Helical binder design against a Nocardia WXG100 protein

A long helical surface that mixes greasy side chains with charged ones poses a chemical problem: a binder must cover the hydrocarbon without stranding charges away from water. Such a site was offered by this target, a WXG100 family type VII secretion target from Nocardia.

Target sequence: MTQPIEVDPTKLENAGHHLLSVKDKMDGIVGKLKNAVGHAGTETWGNDKFGKGFADGEDGYTKSRTELLAGADETVKSLQQFGQGMVDAAATVRKADTPGA

The starting design was an 86-residue minibinder with two helices: SLAEILKIQDRALDQMFSLIEEEMPALKKILLGDDEKKKKKKKKDKDKKKEKEAKIQKKILQKIERKLKKTLRKARRPFRKLLKKL

Here is the predicted structure of the unmutated complex.
Amino acid sequence: MTQPIEVDPTKLENAGHHLLSVKDKMDGIVGKLKNAVGHAGTETWGNDKFGKGFADGEDGYTKSRTELLAGADETVKSLQQFGQGMVDAAATVRKADTPGA
Amino acid sequence: SLAEILKIQDRALDQMFSLIEEEMPALKKILLGDDEKKKKKKKKDKDKKKEKEAKIQKKILQKIERKLKKTLRKARRPFRKLLKKL
């Protein structure tokens, strides 16, 4: 879009704050996930050949867990960026509508 | 146990998807508004312009939802392969 979207800045700000509240809820889910899986190790899957085969390598649980947590963190960051971006855009629109006084 | 850990992960992923799916309609309502109370619509060409702008905003919100879900689906796919090995 080469033209600015004409939007009510109050609605845009409220939408941004809603996304930030969704980010907080998502962050809570991610935190519980990290707590639940962060303690998993050889006591969970064993320290024998089968346990190492499950946990190690390109197809293993350890790499997959790292990628899951990174993806969850990226989702939280995206929500923050979208929400804050809407709040910032609303402030910019208000400044354009309220010249110097 | 191993099965318990994988179930916890799968439930957390379901919760993340559900949160996105529940909250995107609420976001759409906030951004686009509830036009039930403002049924005094100006007819003719102004309604067509507002309809086009609402369609564009709806597509932007759909892109946001799709991006969020794509990130989570990509992270989820390797665990589905691990479950098949069990």

All structures and effects came from computation, not from experiment. Each variant carried replacements in the binder and was compared with the parent sequence, the best design up to that point.

1. Leu68Val and Ala75Ile together left predicted affinity about the same. In the second helix, the smaller valine still reached target Leu79, while the isoleucine kept target Leu68 and added Gly71. Binder Phe79 lost its contacts with target Tyr61 and Leu68, so gains and losses may have balanced. Neither replacement was kept.

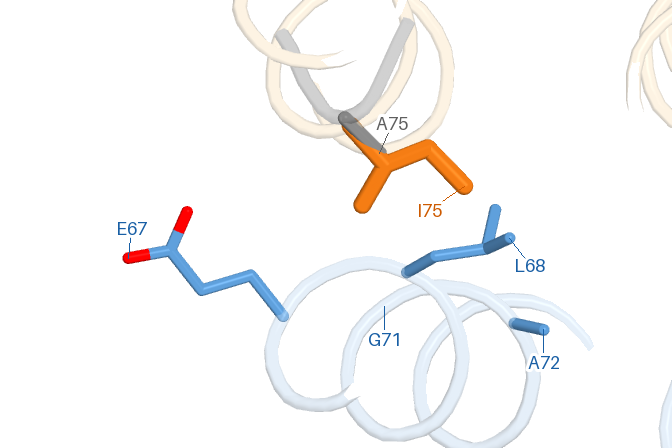
Ala75Ile is shown near target Glu67, Leu68, Gly71 and Ala72, with the old side chain gray, the new one orange and target residues blue. Here and below, any dashes link polar atoms that lie close in one sampled model; the text counts only contacts that most of the models share.

2. Leu2Ile made no appreciable difference to predicted binding. At the start of the first helix, leucine had rested against target Phe54, and isoleucine touched both that ring and Trp45. Either isomer apparently suited this aromatic patch, and the parent sequence stayed.

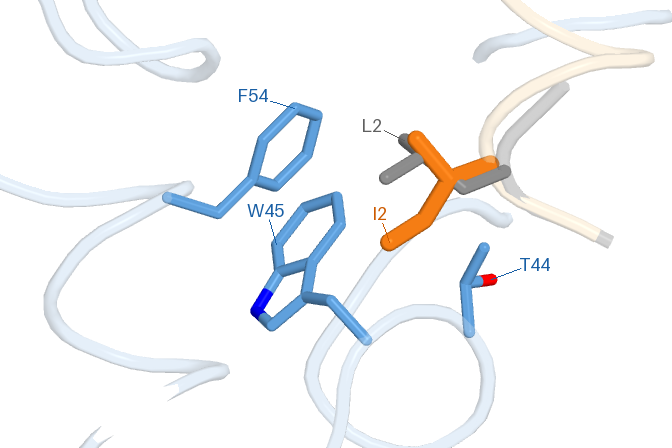
Leu2Ile is shown with target Thr44, Trp45 and Phe54.

3. For Leu82Ala, the predicted effect was neutral. Leucine, near the binder's C-terminus, had covered target Phe54 and Tyr61, whereas alanine made no lasting contact. That packing seemed dispensable, perhaps because the first helix also touched both rings. Leucine was retained.

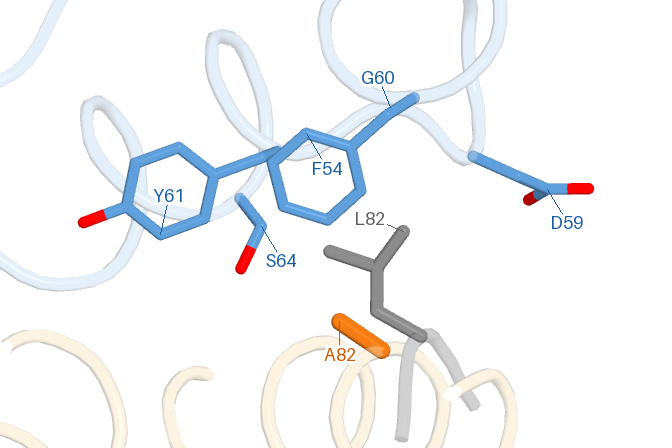
Leu82Ala is shown with target Phe54, Asp59, Gly60, Tyr61 and Ser64.

4. With Ala75Trp, predicted binding was weaker. Alanine had touched only target Leu68, and the indole reached Glu67 and Gly71 as well. The added contacts did not explain the decline, though a large, rigid ring may have fitted poorly where isoleucine had been tolerated in variant 1. The replacement was dropped.

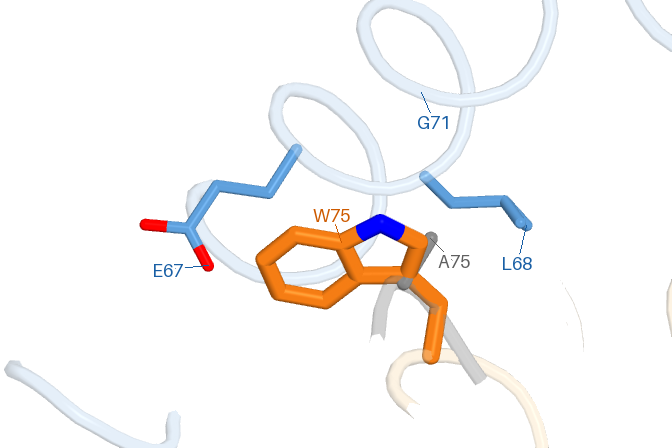
Ala75Trp is shown with target Glu67, Leu68 and Gly71.

5. Ile56Val left predicted affinity essentially unchanged. Neither side chain, in the second helix, held a steady contact with the target, so removing one carbon presumably had little to disturb. The parent sequence stood.

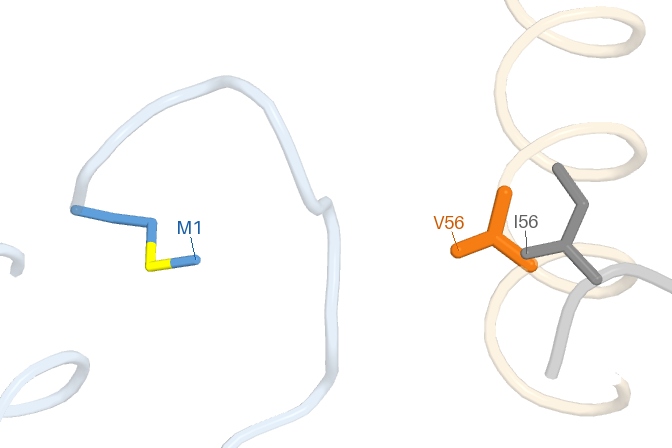
Ile56Val is shown with target Met1.

6. Predicted binding was about as strong with Gln15Leu as without it. Both glutamine and leucine lay against target Ile29 from the first helix. A fully nonpolar side chain might have seemed the better partner, but it found no additional contact and was not adopted.

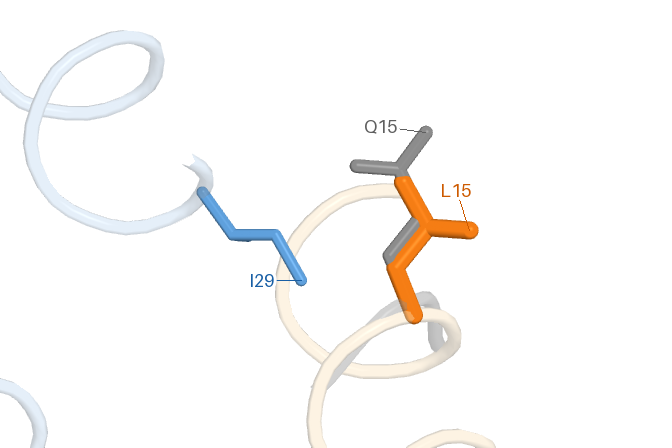
Gln15Leu is shown with target Ile29.

7. Gln57Met with Lys67Met had a neutral predicted effect. Glutamine had only grazed the target's N-terminal loop, where methionine now settled against Ile5 and Val7. At binder position 67, methionine touched target Phe82 just as lysine had, plausibly because both offer a flexible hydrocarbon stretch. Neither was carried forward.

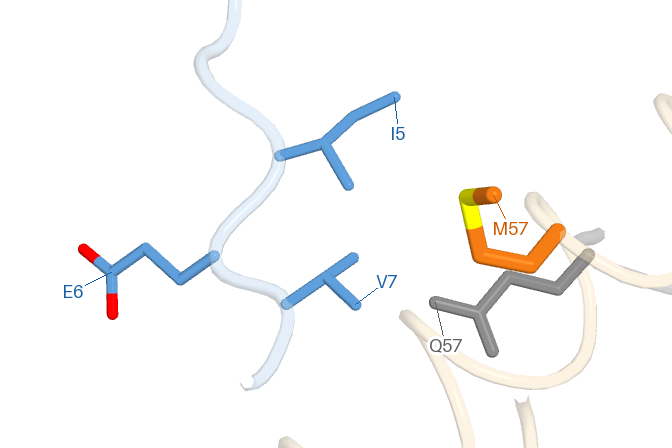
Gln57Met is shown with target Ile5, Glu6 and Val7.

8. Leu2Tyr and Leu27Ser together gave lower predicted affinity. The tyrosine kept target Phe54, added Trp45, Phe50 and Gly51, and hydrogen-bonded to the backbone of Trp45 and Gly51. Serine, however, scarcely reached target Ala15, His18 and Leu19, which leucine had covered. That lost packing was the likelier cause, although the pair was not separated. Both were discarded.

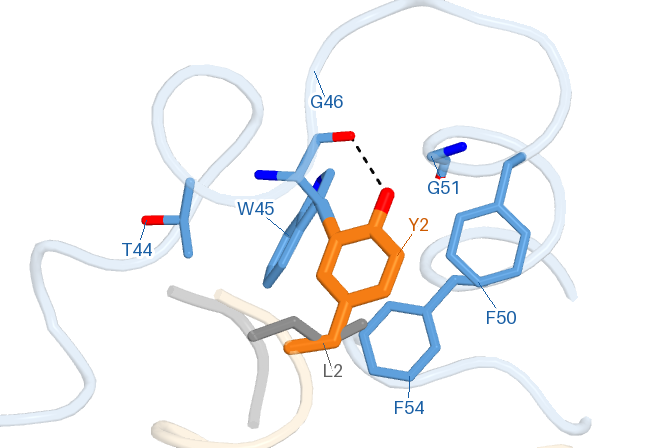
Leu2Tyr is shown with target Thr44, Trp45, Gly46, Phe50, Gly51 and Phe54.

9. The predicted effect of Leu19Lys with Ile30Glu was negative. Binder Leu19 had lain against target Val22, Lys25 and Met26, but lysine lost Val22 and brought a like charge close to Lys25. Glutamate gained a hydrogen bond to target His18 while giving up isoleucine's contacts with Asn14 and Ala15. Either new charge could have been responsible, and neither was kept.

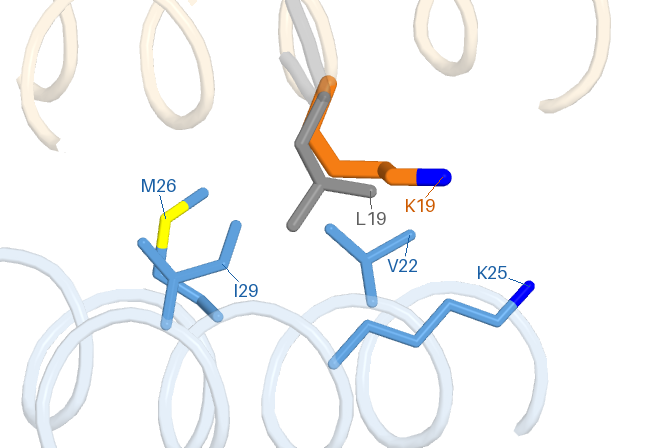
Leu19Lys is shown with target Val22, Lys25, Met26 and Ile29.

10. Leu27Lys alone weakened predicted binding. The lysine made no stable contact, abandoning target Ala15, His18 and Leu19, and nearby binder Leu31 lost target Leu12. Like the serine of variant 8, it suggested that this position needed a nonpolar side chain able to cover the patch. Leucine stayed.

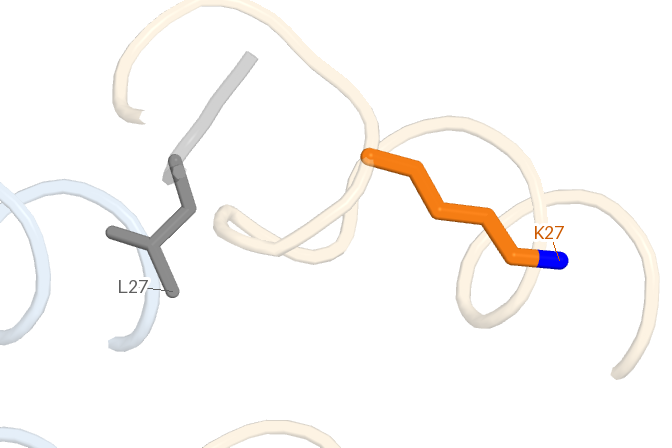
Leu27Lys is shown with the old binder laid onto the new pose, and no target residue close enough to draw.

11. Predicted affinity was lower for Glu23Asp with Leu82His. Glutamate had formed a hydrogen bond to target His18 and a salt bridge to Lys25; aspartate, one carbon shorter, touched His18 and Val22 but made neither bond. The histidine kept target Phe54 and Tyr61, added Gly60 and hydrogen-bonded to Ser64. Since position 82 had tolerated alanine, suspicion fell on the aspartate, without proof. The pair was rejected.

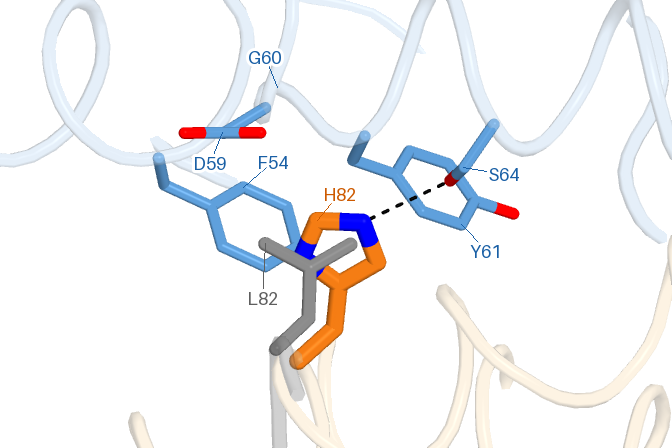
Leu82His is shown with target Phe54, Asp59, Gly60, Tyr61 and Ser64.

12. Leu6Tyr and Glu23Tyr together had a negative predicted effect. At binder position 6, contact shifted from target Tyr61 to Phe54. At position 23, the ring leaned on target Val22 and Lys25, but the salt bridge and the His18 hydrogen bond vanished. Losing those bonds may again have mattered, though Leu6Tyr could have contributed. The parent sequence remained.

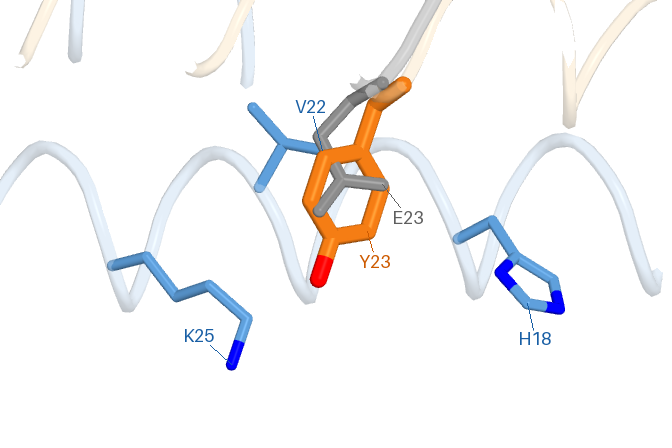
Glu23Tyr is shown with target His18, Val22 and Lys25.

13. Leu27Pro with Leu31Val made predicted binding weaker. Proline kept only target His18 from leucine's patch, and valine no longer held target Leu12 or Ala15. Binder Ile30 also slipped off target Asn14 and His18. Shorter side chains, and possibly helix distortion by proline, appeared to loosen this end of the first helix. Neither was retained.

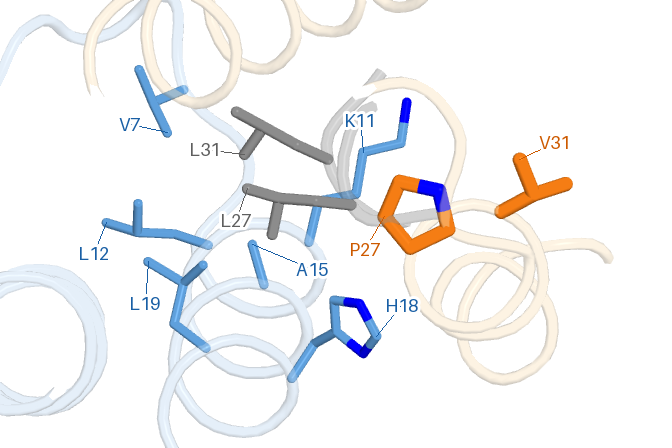
Leu27Pro and Leu31Val are shown with target Val7, Lys11, Leu12, Ala15, His18 and Leu19.

14. Thr71Pro made predicted binding stronger. Within the second helix, proline touched target Gly71 and Glu74 just as threonine had, so its own contacts did not explain the gain. Elsewhere, binder Glu23 added packing and a backbone hydrogen bond with target His18, and binder Ile5 reached target Val37, while binder Met16 and Phe79 lost contacts. Proline may have subtly reseated the helices. This variant became the parent sequence.

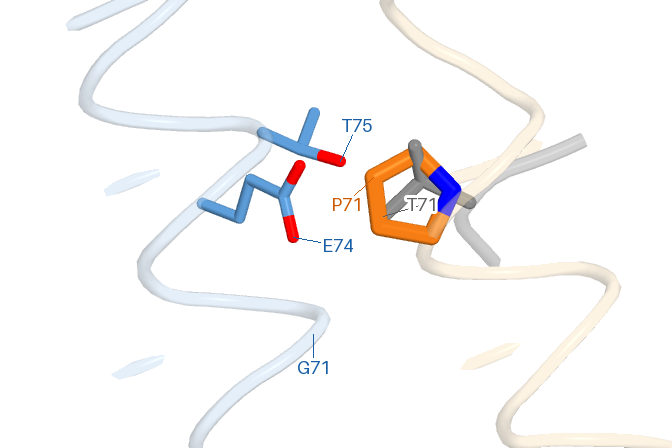
Thr71Pro is shown with target Gly71, Glu74 and Thr75.

15. For Met16Glu with Leu68Tyr, predicted affinity was far lower. Glutamate lost methionine's contact with target Ala72 and put a charge against the nonpolar Met26 and Ile29. Binder Leu68 had by now spanned target Thr75, Ser78, Leu79 and Phe82, with a backbone hydrogen bond to Thr75; tyrosine kept only the packing against Thr75. Burying a charge or forcing in a ring could each have been costly, and both were dropped.

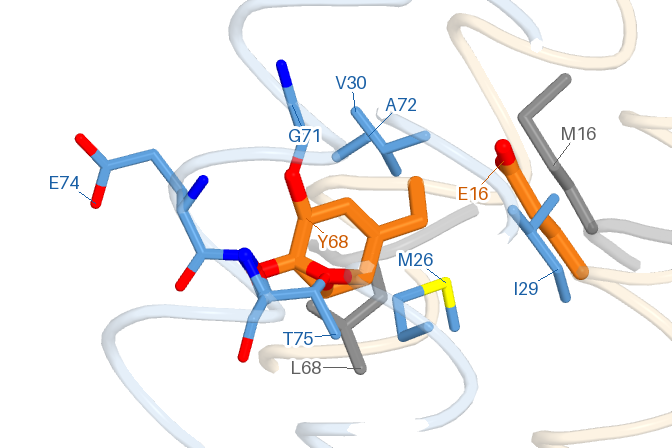
Leu68Tyr and Met16Glu are shown with target Met26, Ile29, Val30, Gly71, Ala72, Glu74 and Thr75, the old binder laid onto the new pose.

16. Leu19Trp with Ile64His had a strongly negative predicted effect. Tryptophan kept target Lys25 but traded Val22 and Met26 for Ile29, and binder Glu23 lost its salt bridge and its backbone bond to target His18. Histidine still met target Phe82, though with a more polar surface than isoleucine. The bulky indole may have displaced its neighbors, but the blame could not be divided. The parent sequence was unchanged.

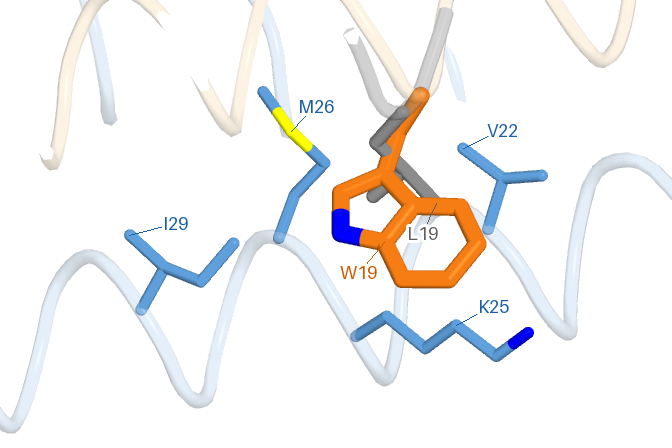
Leu19Trp is shown with target Val22, Lys25, Met26 and Ile29.

17. With Ala26Val and Gln57Lys, predicted affinity was higher. Valine rested on target His18, which alanine had hardly reached. Lysine lay along target Ile5 and hydrogen-bonded to the backbone of Glu6, offering a polar bond that methionine had not made in variant 7. Both turned marginal contacts into steady ones, so either may have helped, and both were kept.

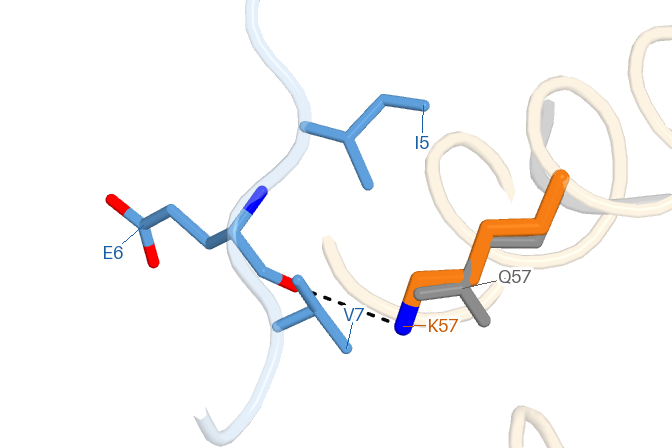
Gln57Lys is shown with target Ile5, Glu6 and Val7.

The best design overall carried Ala26Val, Gln57Lys and Thr71Pro. Its predicted binding was stronger than that of the starting design, and its interface was modelled with confidence.

Final sequence: SLAEILKIQDRALDQMFSLIEEEMPVLKKILLGDDEKKKKKKKKDKDKKKEKEAKIKKKILQKIERKLKKPLRKARRPFRKLLKKL

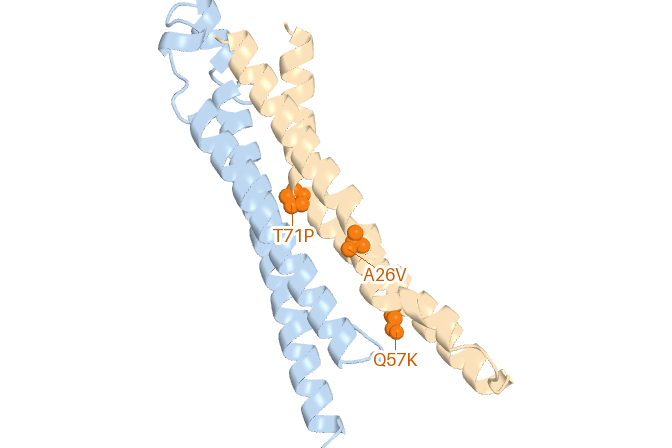
The final complex is shown with the target pale blue, the binder pale orange and side chains that differ from the start as orange spheres.

The predictions favored a row of medium-sized nonpolar binder residues: Met16 and Leu19 around target Met26, Leu27, Ile30 and Leu31 around target Ala15, and Ile64 and Leu68 against target Phe82. Of these, only Leu27 was tested alone. They also favored glutamate at binder position 23, long enough to bond with both target His18 and Lys25, proline at 71, and the pairing of Val26 with Lys57. Binder positions 2, 15, 56 and 82 tolerated modest nonpolar substitutes.

The computed results argued against charging or shortening the first helix's nonpolar row, removing the Glu23 salt bridge, and placing large rings at binder position 75 or, less certainly, 19 and 68. Side chains of fitting size and polarity appeared to matter more than simply touching more of the target.